The target is a bacteriocin immunity protein from Streptococcus.

Target sequence: MTEKEFTEELVDIILSDISMEERNIIIEAKNNIENNEFFYKIIFNLKLRLGFLGIKGKLSPVTSEFYAKLLHDFPGREWGVPIRKLPKDNK

Starting antibody Fv, numbered sequentially along each chain: VH: QVQLVESGGVVVQPGGSLRLSCAASGFTFSKYAMHWVRQAPGKGLEWVSLINDGGSITHYSDSVKGRFTISRDNSKNSLYLQMNSLRTEDTALYYCAKEQGRYDSEEDEGAWGQGTLVTVSS VL: QSVLTQPPSASGTPGQRVTISCSGSSANIGIYSVNWYQHLPGTAPKLLIYSDNRRASGVPDRFSGSKSGTSASLAISGLQSEDEADYYCAADDINPQIVFGGGTKLTVL

In silico complex, binder last:
């Protein structure tokens, strides 16, 4: 999944029938991409912010599906073990 | 008509334990997350705990973590708060509160009970 | 030491417009919707405003809510004596909790 493909998915969700609360979360993620924020921070914030809405039963179907994809494609660190190392440290 | 009725508030000594109950009616209890909120004498509202619709996920305020346990029994339309290691600062009117939904139906509106008074005093 | 900041009191005379502010942060109001509650001691708190600016069932249109950035406001126009109560703002917080304002005691003179 490219950054361009991810951004296009965010736009599709923003235009969907979702709550203003959900829309604002997705818009902020899109703005952070456009401002060159680190991708891992964008994903972390999306998972965290949408996750609390999910616990409370407040995600629309579109956003719930997207949240499930985030968890699948970007699994979190449950016990402090890094999922991925940055290649730059090899040099 | 949504109704939430708390019970179990009594006077207890510091270090004691107490279990609060909340009986729910007039809505599909198992559909909504539930909360406990408290108000100490002369103070504002303080969130205590939440539990999701199925009961598998709970969160607590820092002031009660490790001492209080929220639970629910969806077959009995009941919410519970087990309070252990009670302190004088836990003295409060404890409210049961229903989380709001996505406002797809009239029952999605949030609601509160009248509260049950817990007094922790020597 | 409420997480959301409200003035401790407000006052007005019948017919006036009163506003009550609620100041939060990017961890709560900046992300999540604001609710407003009216509370008369000895009764259940009553939802007035949900989703920043939507009135709950049975709430007169003289109550309105708004939000800008990390701050929210409750406005009461055409103030009436029965509006004398405590008013609380509330929001979800990203440090998974619900946060309340300290409450504003509204006196109708």
């Amino acid at each position: 999944m490219t950054e361009k493909e991810f951004t296009e998915e965010l736009v599709d969700i923003i235009l969907s029938d979702i709550s203003m609360e959900e829309r604002n979360i997705i818009i902020e993620a899109k703005n952070n991409i456009e401002n060159n924020e680190f991708f891992y921070k964008i994903i972390f914030n999306l998972k965290l912010r949408l996750g609390f809405l999910g616990i409370k039963g407040k995600l629309s179907p579109v956003t719930s599906e997207f949240y499930a994809k985030l968890l699948h494609d970007f699994p979190g660190r449950e016990w402090g073990v890094p999922i991925r190392k940055l290649p730059k440290d090899n040099k | 008509q949504v109704q939430l009725v708390e019970s179990g508030g009594v006077v207890v000594q510091p270090g004691g334990s107490l279990r609060l109950s909340c009986a729910a009616s007039g809505f599909t209890f198992s559909k909504y997350a539930m909360h406990w909120v408290r108000q100490a004498p002369g103070k504002g509202l303080e969130w205590v705990s939440l539990i999701n619709d199925g009961g598998s996920i709970t969160h607590y305020s820092d002031s009660v973590k490790g001492r209080f346990t929220i639970s629910r029994d969806n077959s009995k339309n009941s919410l519970y708060l087990q309070m252990n290691s009670l302190r004088t600062e836990d003295t409060a009117l404890y409210y049961c509160a229903k989380e709001q939904g996505r406002y797809d139906s009239e029952e999605d509106e949030g609601a509160w009970g009248q509260g049950t008074l817990v007094t922790v005093s020597s | 030491q409420s997480v959301l900041t409200q003035p401790p009191s407000a006052s007005g005379t019948p017919g006036q417009r009163v506003t009550i502010s609620c100041s939060g942060s990017s961890a709560n109001i900046g992300i999540y919707s604001v609710n407003w509650y009216q509370h008369l001691p000895g009764t259940a708190p009553k939802l007035l405003i949900y989703s920043d600016n939507r009135r709950a069932s049975g709430v007169p249109d003289r109550f309105s809510g708004s939000k800008s950035g990390t701050s929210a406001s409750l406005a009461i126009s055409g103030l009436q004596s029965e509006d004398e109560a405590d008013y609380y703002c509330a929001a979800d917080d990203i440090n998974p909790q619900i946060v309340f304002g300290g409450g504003t005691k509204l006196t109708v003179l």

Every structure and binding outcome described here comes from computational prediction rather than measurement.

## Trial 1: A histidine in each chain

Heavy-chain Asn52His with light-chain Tyr32His is far less likely to bind than the starting design, by the model. Originally, the asparagine rests against target Ile55, while the tyrosine touches target Leu53 and hydrogen-bonds to the backbone of target Arg49. The variant cannot be placed reliably, so what either histidine does is unknown. The starting sequence remains the working design.

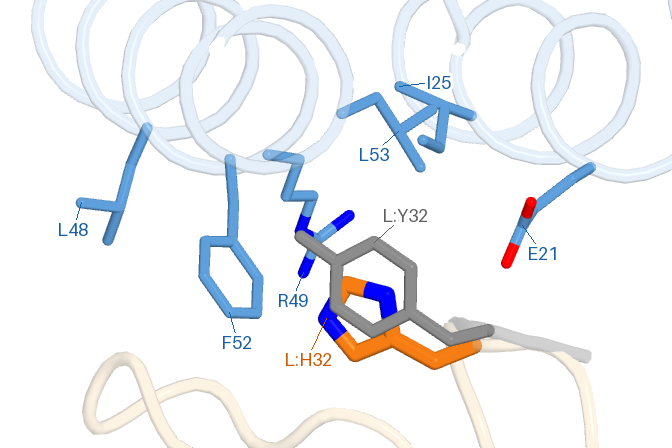
Light-chain Tyr32His overlaid on the earlier pose, with the old side chain in gray, the new one in orange, and target residues including Arg49 and Leu53 in blue. Each close-up shows one of several predicted models, with close polar atoms joined by dashes; some don't hold up in repeat predictions, and the text doesn't count them.

## Trial 2: Edits across four loops

Combining heavy-chain Asn52Asp/Arg102Pro with light-chain Ser33Phe/Ile94Leu makes predicted binding far less likely. The old arginine lies against target Lys58 and Ser60, and the serine's backbone hydrogen-bonds to target Glu21. Proline lacks arginine's reach, and phenylalanine may crowd the serine's site, though there is no dependable pose to confirm either idea.

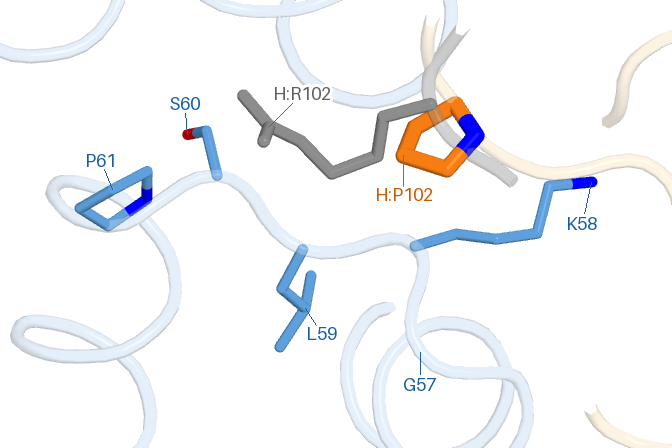
Heavy-chain Arg102Pro on the earlier pose, near target Lys58, Leu59 and Ser60.

## Trial 3: Replacing two isoleucines

With heavy-chain Ile57Leu and light-chain Ile94Glu, the antibody is more likely to bind, by the model. The leucine keeps its predecessor's contact with target Ile55. Light-chain Ile94 sat against target Leu48 and Arg49; the glutamate gives up Leu48 but forms a salt bridge with Arg49, answering its positive charge.

That pairing plausibly helps, but the edits arrive together and other contacts change too. Heavy-chain Leu50 now reaches target Ile55 and Lys56, and heavy-chain His59 meets target Phe52, while heavy-chain Glu99 loses its salt bridge to target Lys56. Both edits enter the working design.

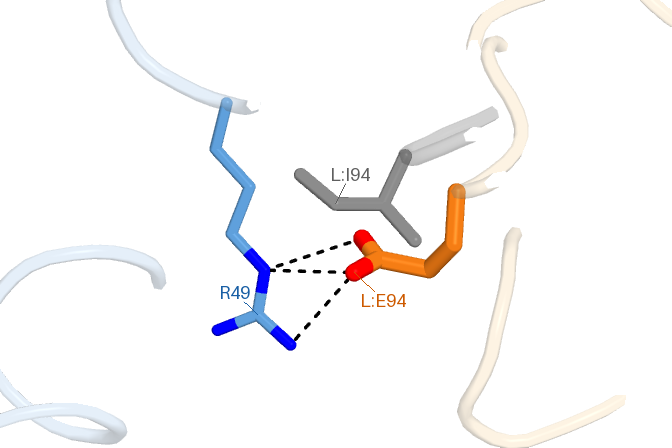
Light-chain Ile94Glu beside target Arg49, with the old binder laid onto the new pose.

## Trial 4: A proline in each chain

The model rates heavy-chain Glu99Pro with light-chain Tyr32Pro far less likely to bind. In the updated working design, the glutamate forms a salt bridge with target Lys58, and the tyrosine leans on target Ile25 and Arg49. Proline offers neither a charge nor an aromatic face and may distort both loops. No reliable pose emerges, and the edits are dropped.

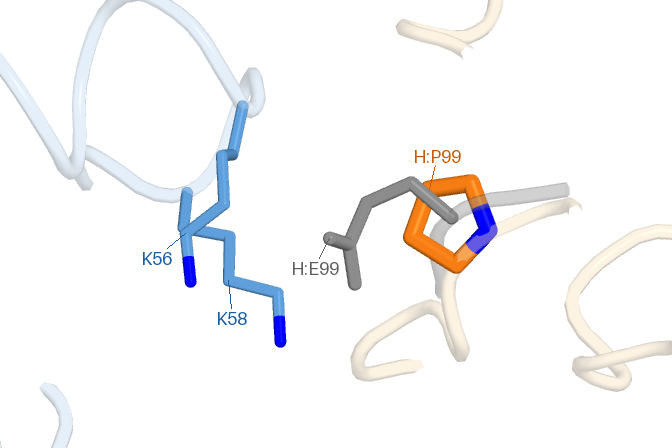
Heavy-chain Glu99Pro on the earlier pose, with target Lys56 and Lys58.

## Trial 5: New charges and new shapes

Heavy-chain Leu57Arg plus light-chain Tyr32Ile/Ser33Glu/Ile98Phe leaves binding far less likely in the prediction. The new complex is uncertain, but the old contacts suggest two mismatches. Glutamate at light-chain 33 would put a negative charge beside target Glu21, and arginine at heavy-chain 57 would bring a charged group to the nonpolar target Ile55. The working design stands.

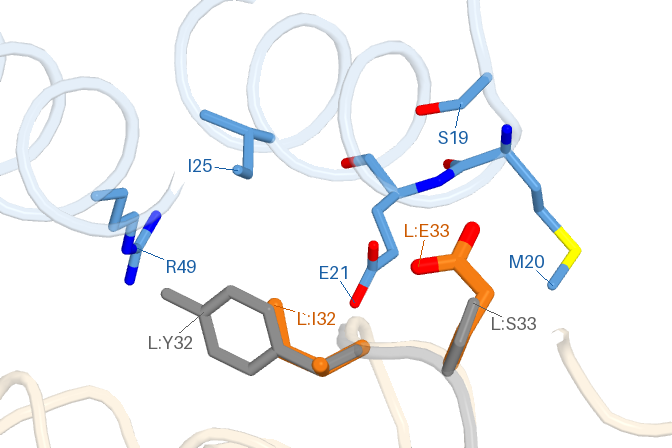
Light-chain Tyr32Ile/Ser33Glu on the earlier pose, near target Glu21, Ile25 and Arg49.

## Trial 6: Three leucines and an arginine

Heavy-chain Thr58Leu and light-chain Ser33Arg/Asp52Leu/Pro96Leu give a variant predicted to be far less likely to bind, so it is set aside. The replaced threonine and aspartate have no lasting target contact, but the proline nestles against target Leu48 and Phe52, a fit leucine might disturb. Arginine could in principle pair with target Glu21, yet no trustworthy pose supports that.

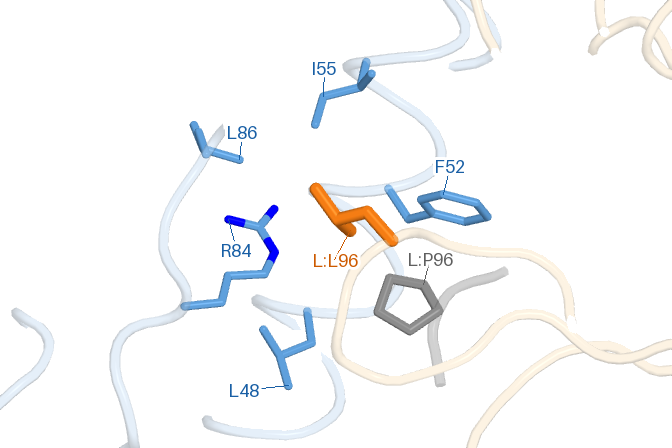
Light-chain Pro96Leu with target Leu48, Phe52 and Ile55.

## Trial 7: Two charges in CDR-H3

Heavy-chain Glu99Leu/Arg102Gly is far less likely to bind, according to the model. Leucine loses the glutamate's salt bridge to target Lys58 and finds no stable partner. Glycine gives up the arginine's contact with target Ser60 and only grazes target Lys56 and Gly57.

Other residues step in: heavy-chain Tyr103 meets target Ser60, and light-chain Asp92 pairs with target Lys58. Light-chain Ile98, however, leaves target Phe52. The replacement contacts apparently do not compensate, and neither edit is kept.

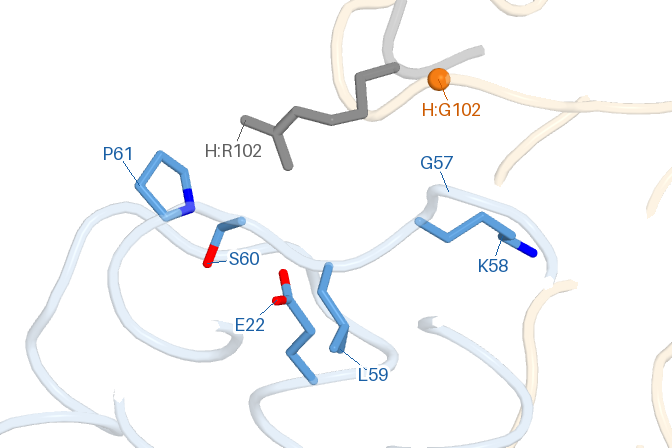
Heavy-chain Arg102Gly near target Gly57, Lys58 and Ser60.

## Trial 8: Isoleucine at 57, glycine at 102

For heavy-chain Leu57Ile/Arg102Gly, binding is again computed to be far less likely. The restored isoleucine still touches target Ile55, while glycine exchanges target Ser60 for a faint brush with Gly57. The pose shifts: heavy-chain Glu99 regains its salt bridge to target Lys56, but heavy-chain Ala33 and Leu50 lose contact with that lysine. Arg102Gly, shared with the previous trial, is a reasonable suspect, although neither trial isolates it. The working design is unchanged.

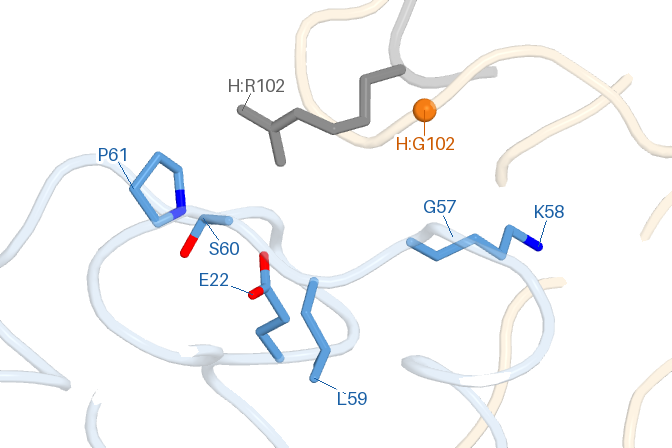
Heavy-chain Arg102Gly alongside the target stretch from Gly57 to Pro61.

## Trial 9: Redistributing charge

Pairing heavy-chain Glu99Gln with light-chain Gly30Arg/Tyr32Lys/Ile98Glu makes the antibody far less likely to bind in the model. With no credible pose, the clues lie in the old contacts. Glutamine cannot preserve the salt bridge to target Lys58, lysine may be repelled by target Arg49, and glutamate replaces a nonpolar partner of target Phe52. All four edits are discarded.

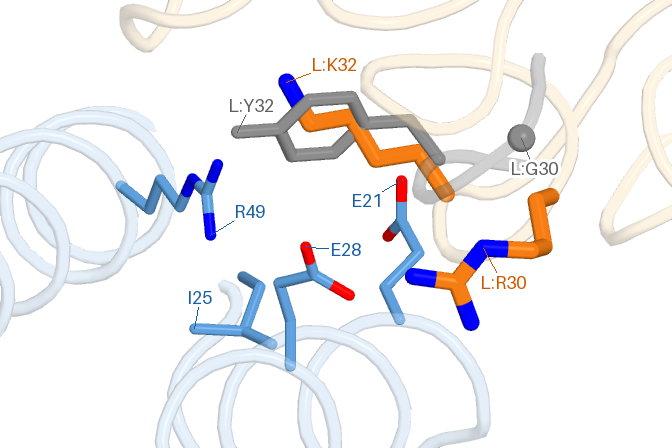
Light-chain Gly30Arg/Tyr32Lys on the earlier pose, near target Ile25, Glu28 and Arg49.

## Trial 10: Two heavy-chain histidines

Predicted binding becomes far less likely with heavy-chain His35Glu/His59Trp. In the working design, which stays in place, heavy-chain His35 just skims target Lys56 and His59 rests on target Phe52. An acid near lysine and a larger ring near phenylalanine both sound compatible, so these contacts do not explain the result. The variant's own placement is unresolved.

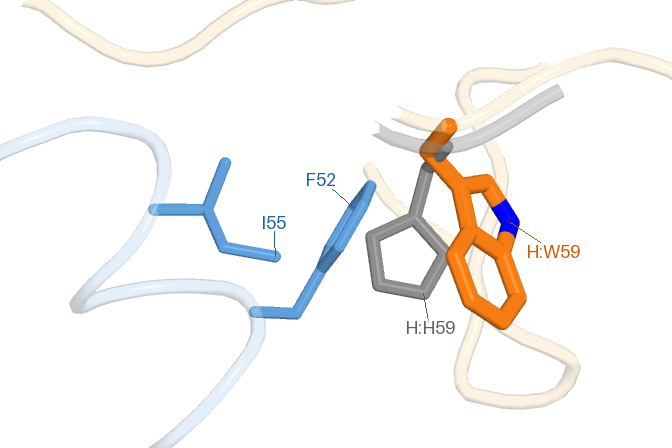
Heavy-chain His59Trp with target Phe52 and Ile55.

## Trial 11: CDR-H3 and two light-chain rings

Heavy-chain Gln100Val/Arg102Asn with light-chain Tyr32Asp/Pro96Trp is, by the model, far less likely to bind and is not carried forward. Aspartate removes the ring that lay against target Ile25 and Arg49. Tryptophan may be too large for the proline's place beside target Leu48 and Phe52, and asparagine too short to reach target Ser60. These remain inferences, since the model settles on no pose.

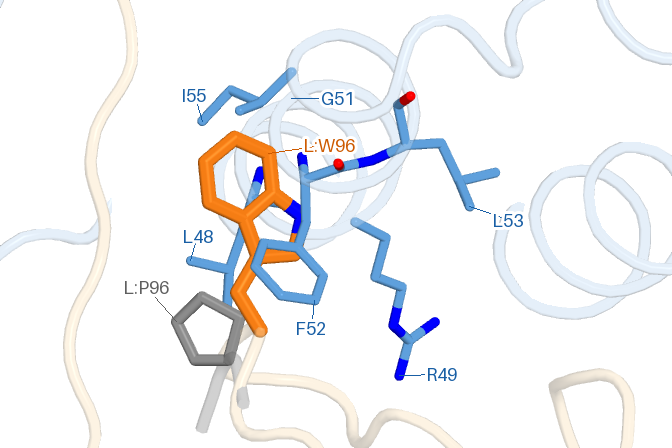
Light-chain Pro96Trp on the earlier pose, near target Leu48, Phe52 and Ile55.

## Trial 12: Neutral residues for two acids

The model finds heavy-chain Glu99Ala with light-chain Asp92Gln far less likely to bind. The glutamate formed a salt bridge with target Lys58, and the aspartate with target Lys56. Neutralizing the aspartate should ease its repulsion from nearby target Glu21, but leaving the lysines without their acids probably costs more. No convincing complex results, and the working design keeps both acids.

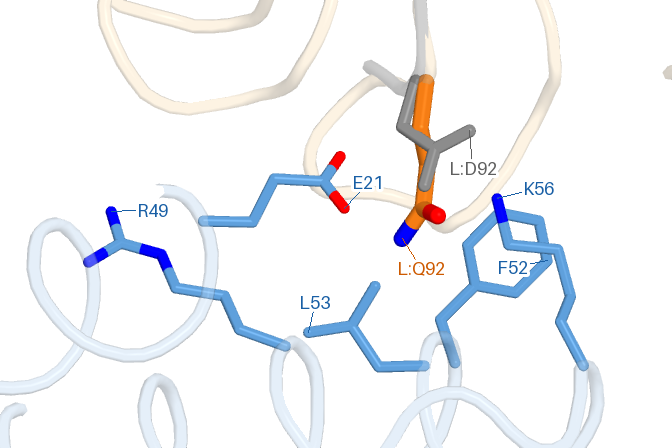
Light-chain Asp92Gln on the earlier pose, with target Glu21, Phe52 and Lys56.

## Trial 13: The CDR-L3 acids and two heavy-chain sites

With heavy-chain His59Tyr/Arg102Pro and light-chain Asp92Val/Glu94Ser, modelled binding is far less likely. The light-chain edits remove the charges that paired with target Lys56 and Arg49, while the heavy-chain edits alter residues touching target Phe52 and Ser60. Lost charge pairing is a plausible cause, though the new geometry is too uncertain to read. None of the edits is retained.

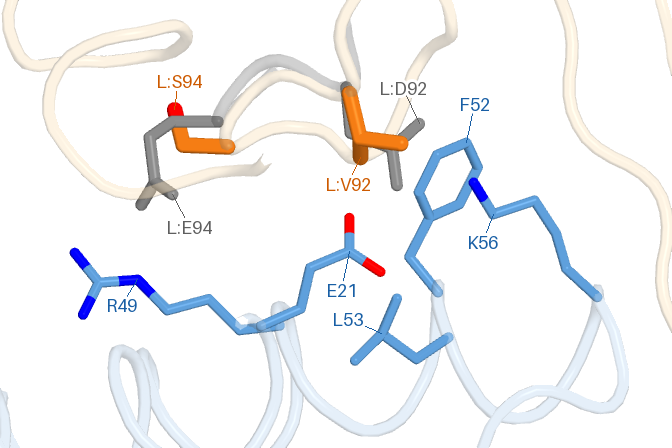
Light-chain Asp92Val/Glu94Ser on the earlier pose, near target Arg49, Phe52 and Lys56.

## Trial 14: Two larger side chains, two smaller

Heavy-chain His59Tyr plus light-chain Ile31Phe/Ser33Ala/Ile98Ser comes out far less likely to bind in the prediction. CDR-L1 holds its contacts: phenylalanine keeps the backbone hydrogen bond to target Asn24 and extends to target Glu28, and alanine keeps the backbone bond to target Glu21.

The losses cluster on the nonpolar patch. The tyrosine touches target Ile55 where histidine touched Phe52, the new serine also leaves target Phe52, and light-chain Pro96 loses target Leu48. Poorer coverage here may outweigh the added contacts, and the working design stays as it is.

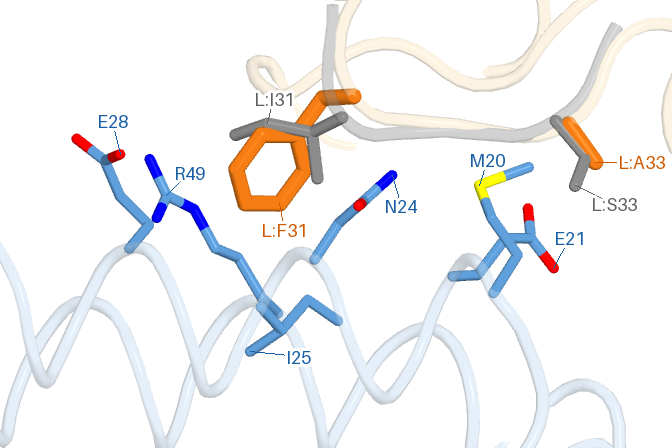
Light-chain Ile31Phe/Ser33Ala with target Glu21, Asn24, Glu28 and Arg49.

## Trial 15: Around target Phe52 and Ser60

Heavy-chain Leu50Pro/Arg102Tyr and light-chain Asp92Asn/Ile98Leu together make binding far less likely, by the model. Heavy-chain Leu50 spanned target Phe52, Ile55 and Lys56, which a compact proline may be unable to do. Asparagine mimics aspartate's shape but lacks its charge for target Lys56. The variant has no reliable placement and is dropped.

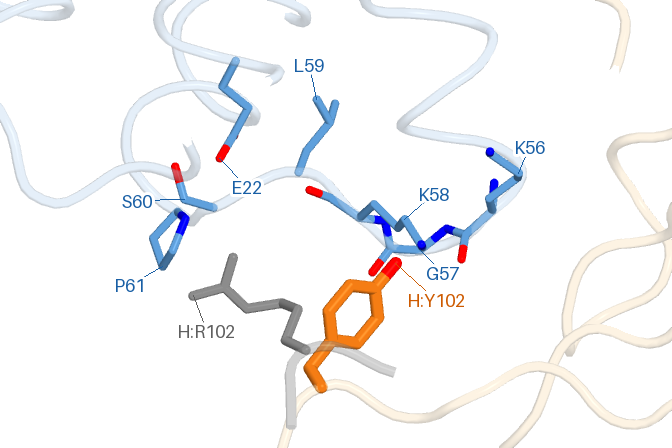
Heavy-chain Arg102Tyr on the earlier pose, near target Lys58, Ser60 and Pro61.

## Trial 16: Two neighbors of target Arg49

Light-chain Tyr32Arg/Glu94His is predicted to be far less likely to bind. Both old residues touch target Arg49, the glutamate through a salt bridge. Removing that acid while adding a positive charge could turn attraction into repulsion, although no firm pose shows this. The working design keeps its tyrosine and glutamate.

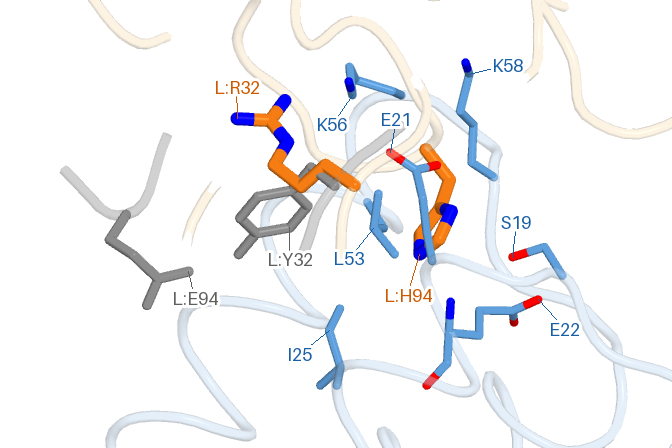
Light-chain Tyr32Arg/Glu94His on the earlier pose, with target Glu21, Ile25 and Lys56.

## Trial 17: CDR-L1 and CDR-L2 together

Light-chain Ile31Leu/Tyr32Phe/Asp52Phe/Arg54Tyr is more likely to bind, by the model. The leucine's backbone hydrogen bond goes to target Arg49 instead of Asn24, and the residue also touches target Asn45 and Leu48. Light-chain Phe32 stays against target Arg49 but trades Ile25 for Leu48 and Phe52, suitable company for a nonpolar ring. Light-chain Tyr54 lies against target Met20 and hydrogen-bonds to Asn24, where arginine had no steady partner. Light-chain position 52 has no lasting contact before or after.

The whole pose shifts too. Heavy-chain Asp53 gains a salt bridge to target Arg84 and heavy-chain Leu57 reaches target Val81, while heavy-chain Leu50 leaves target Phe52 and Lys56. No single edit can take the credit, and all four join the working design.

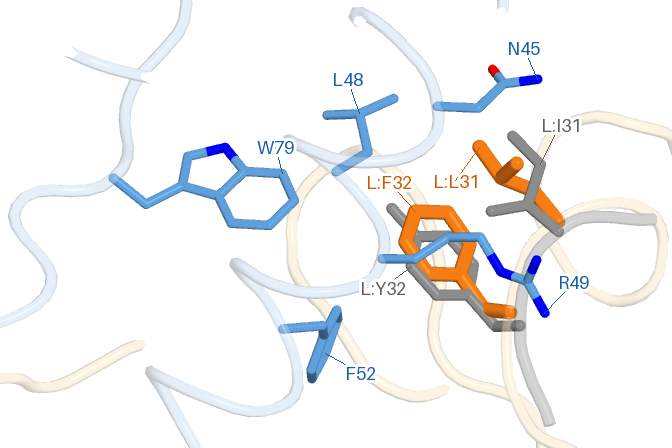
Light-chain Ile31Leu/Tyr32Phe near target Asn45, Leu48, Arg49 and Phe52, with the old binder laid onto the new pose.

## What this target wants from a binder

The best design overall carries heavy-chain Ile57Leu and light-chain Ile31Leu/Tyr32Phe/Asp52Phe/Arg54Tyr/Ile94Glu. By the model, it is far more likely to bind than the start, and its interface is predicted with confidence.

Final sequence: VH: QVQLVESGGVVVQPGGSLRLSCAASGFTFSKYAMHWVRQAPGKGLEWVSLINDGGSLTHYSDSVKGRFTISRDNSKNSLYLQMNSLRTEDTALYYCAKEQGRYDSEEDEGAWGQGTLVTVSS VL: QSVLTQPPSASGTPGQRVTISCSGSSANIGLFSVNWYQHLPGTAPKLLIYSFNYRASGVPDRFSGSKSGTSASLAISGLQSEDEADYYCAADDENPQIVFGGGTKLTVL

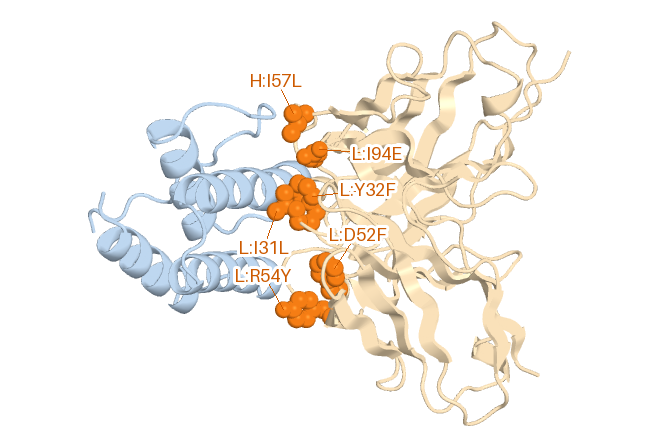
The final complex, with the target in pale blue, the binder in pale orange, and side chains that differ from the start as orange spheres.

The predictions favor nonpolar cover for target Leu48, Phe52 and Ile55, supplied mainly by light-chain Leu31, Phe32, Pro96 and Ile98 and heavy-chain Leu50 and Leu57. Beside that patch, they favor acids facing the target's positive charges: light-chain Asp92 for Lys56, heavy-chain Glu99 for Lys58 and heavy-chain Asp53 for Arg84.

They also favor a long arginine at heavy-chain 102, running along target Lys58 to Ser60, and a hydrogen-bonding aromatic at light-chain 54, beside target Met20 and Asn24. Partners can change with the pose: light-chain Glu94 first pairs with target Arg49 but ends up making a backbone hydrogen bond to target Arg77.

Because every trial combines edits, the lessons for individual positions are inferences. With that limit, the predictions argue against neutralizing the acids that face the target's lysines, replacing heavy-chain Arg102, putting charge or proline at light-chain 32, enlarging light-chain Ser33 or Pro96, and making light-chain 98 polar.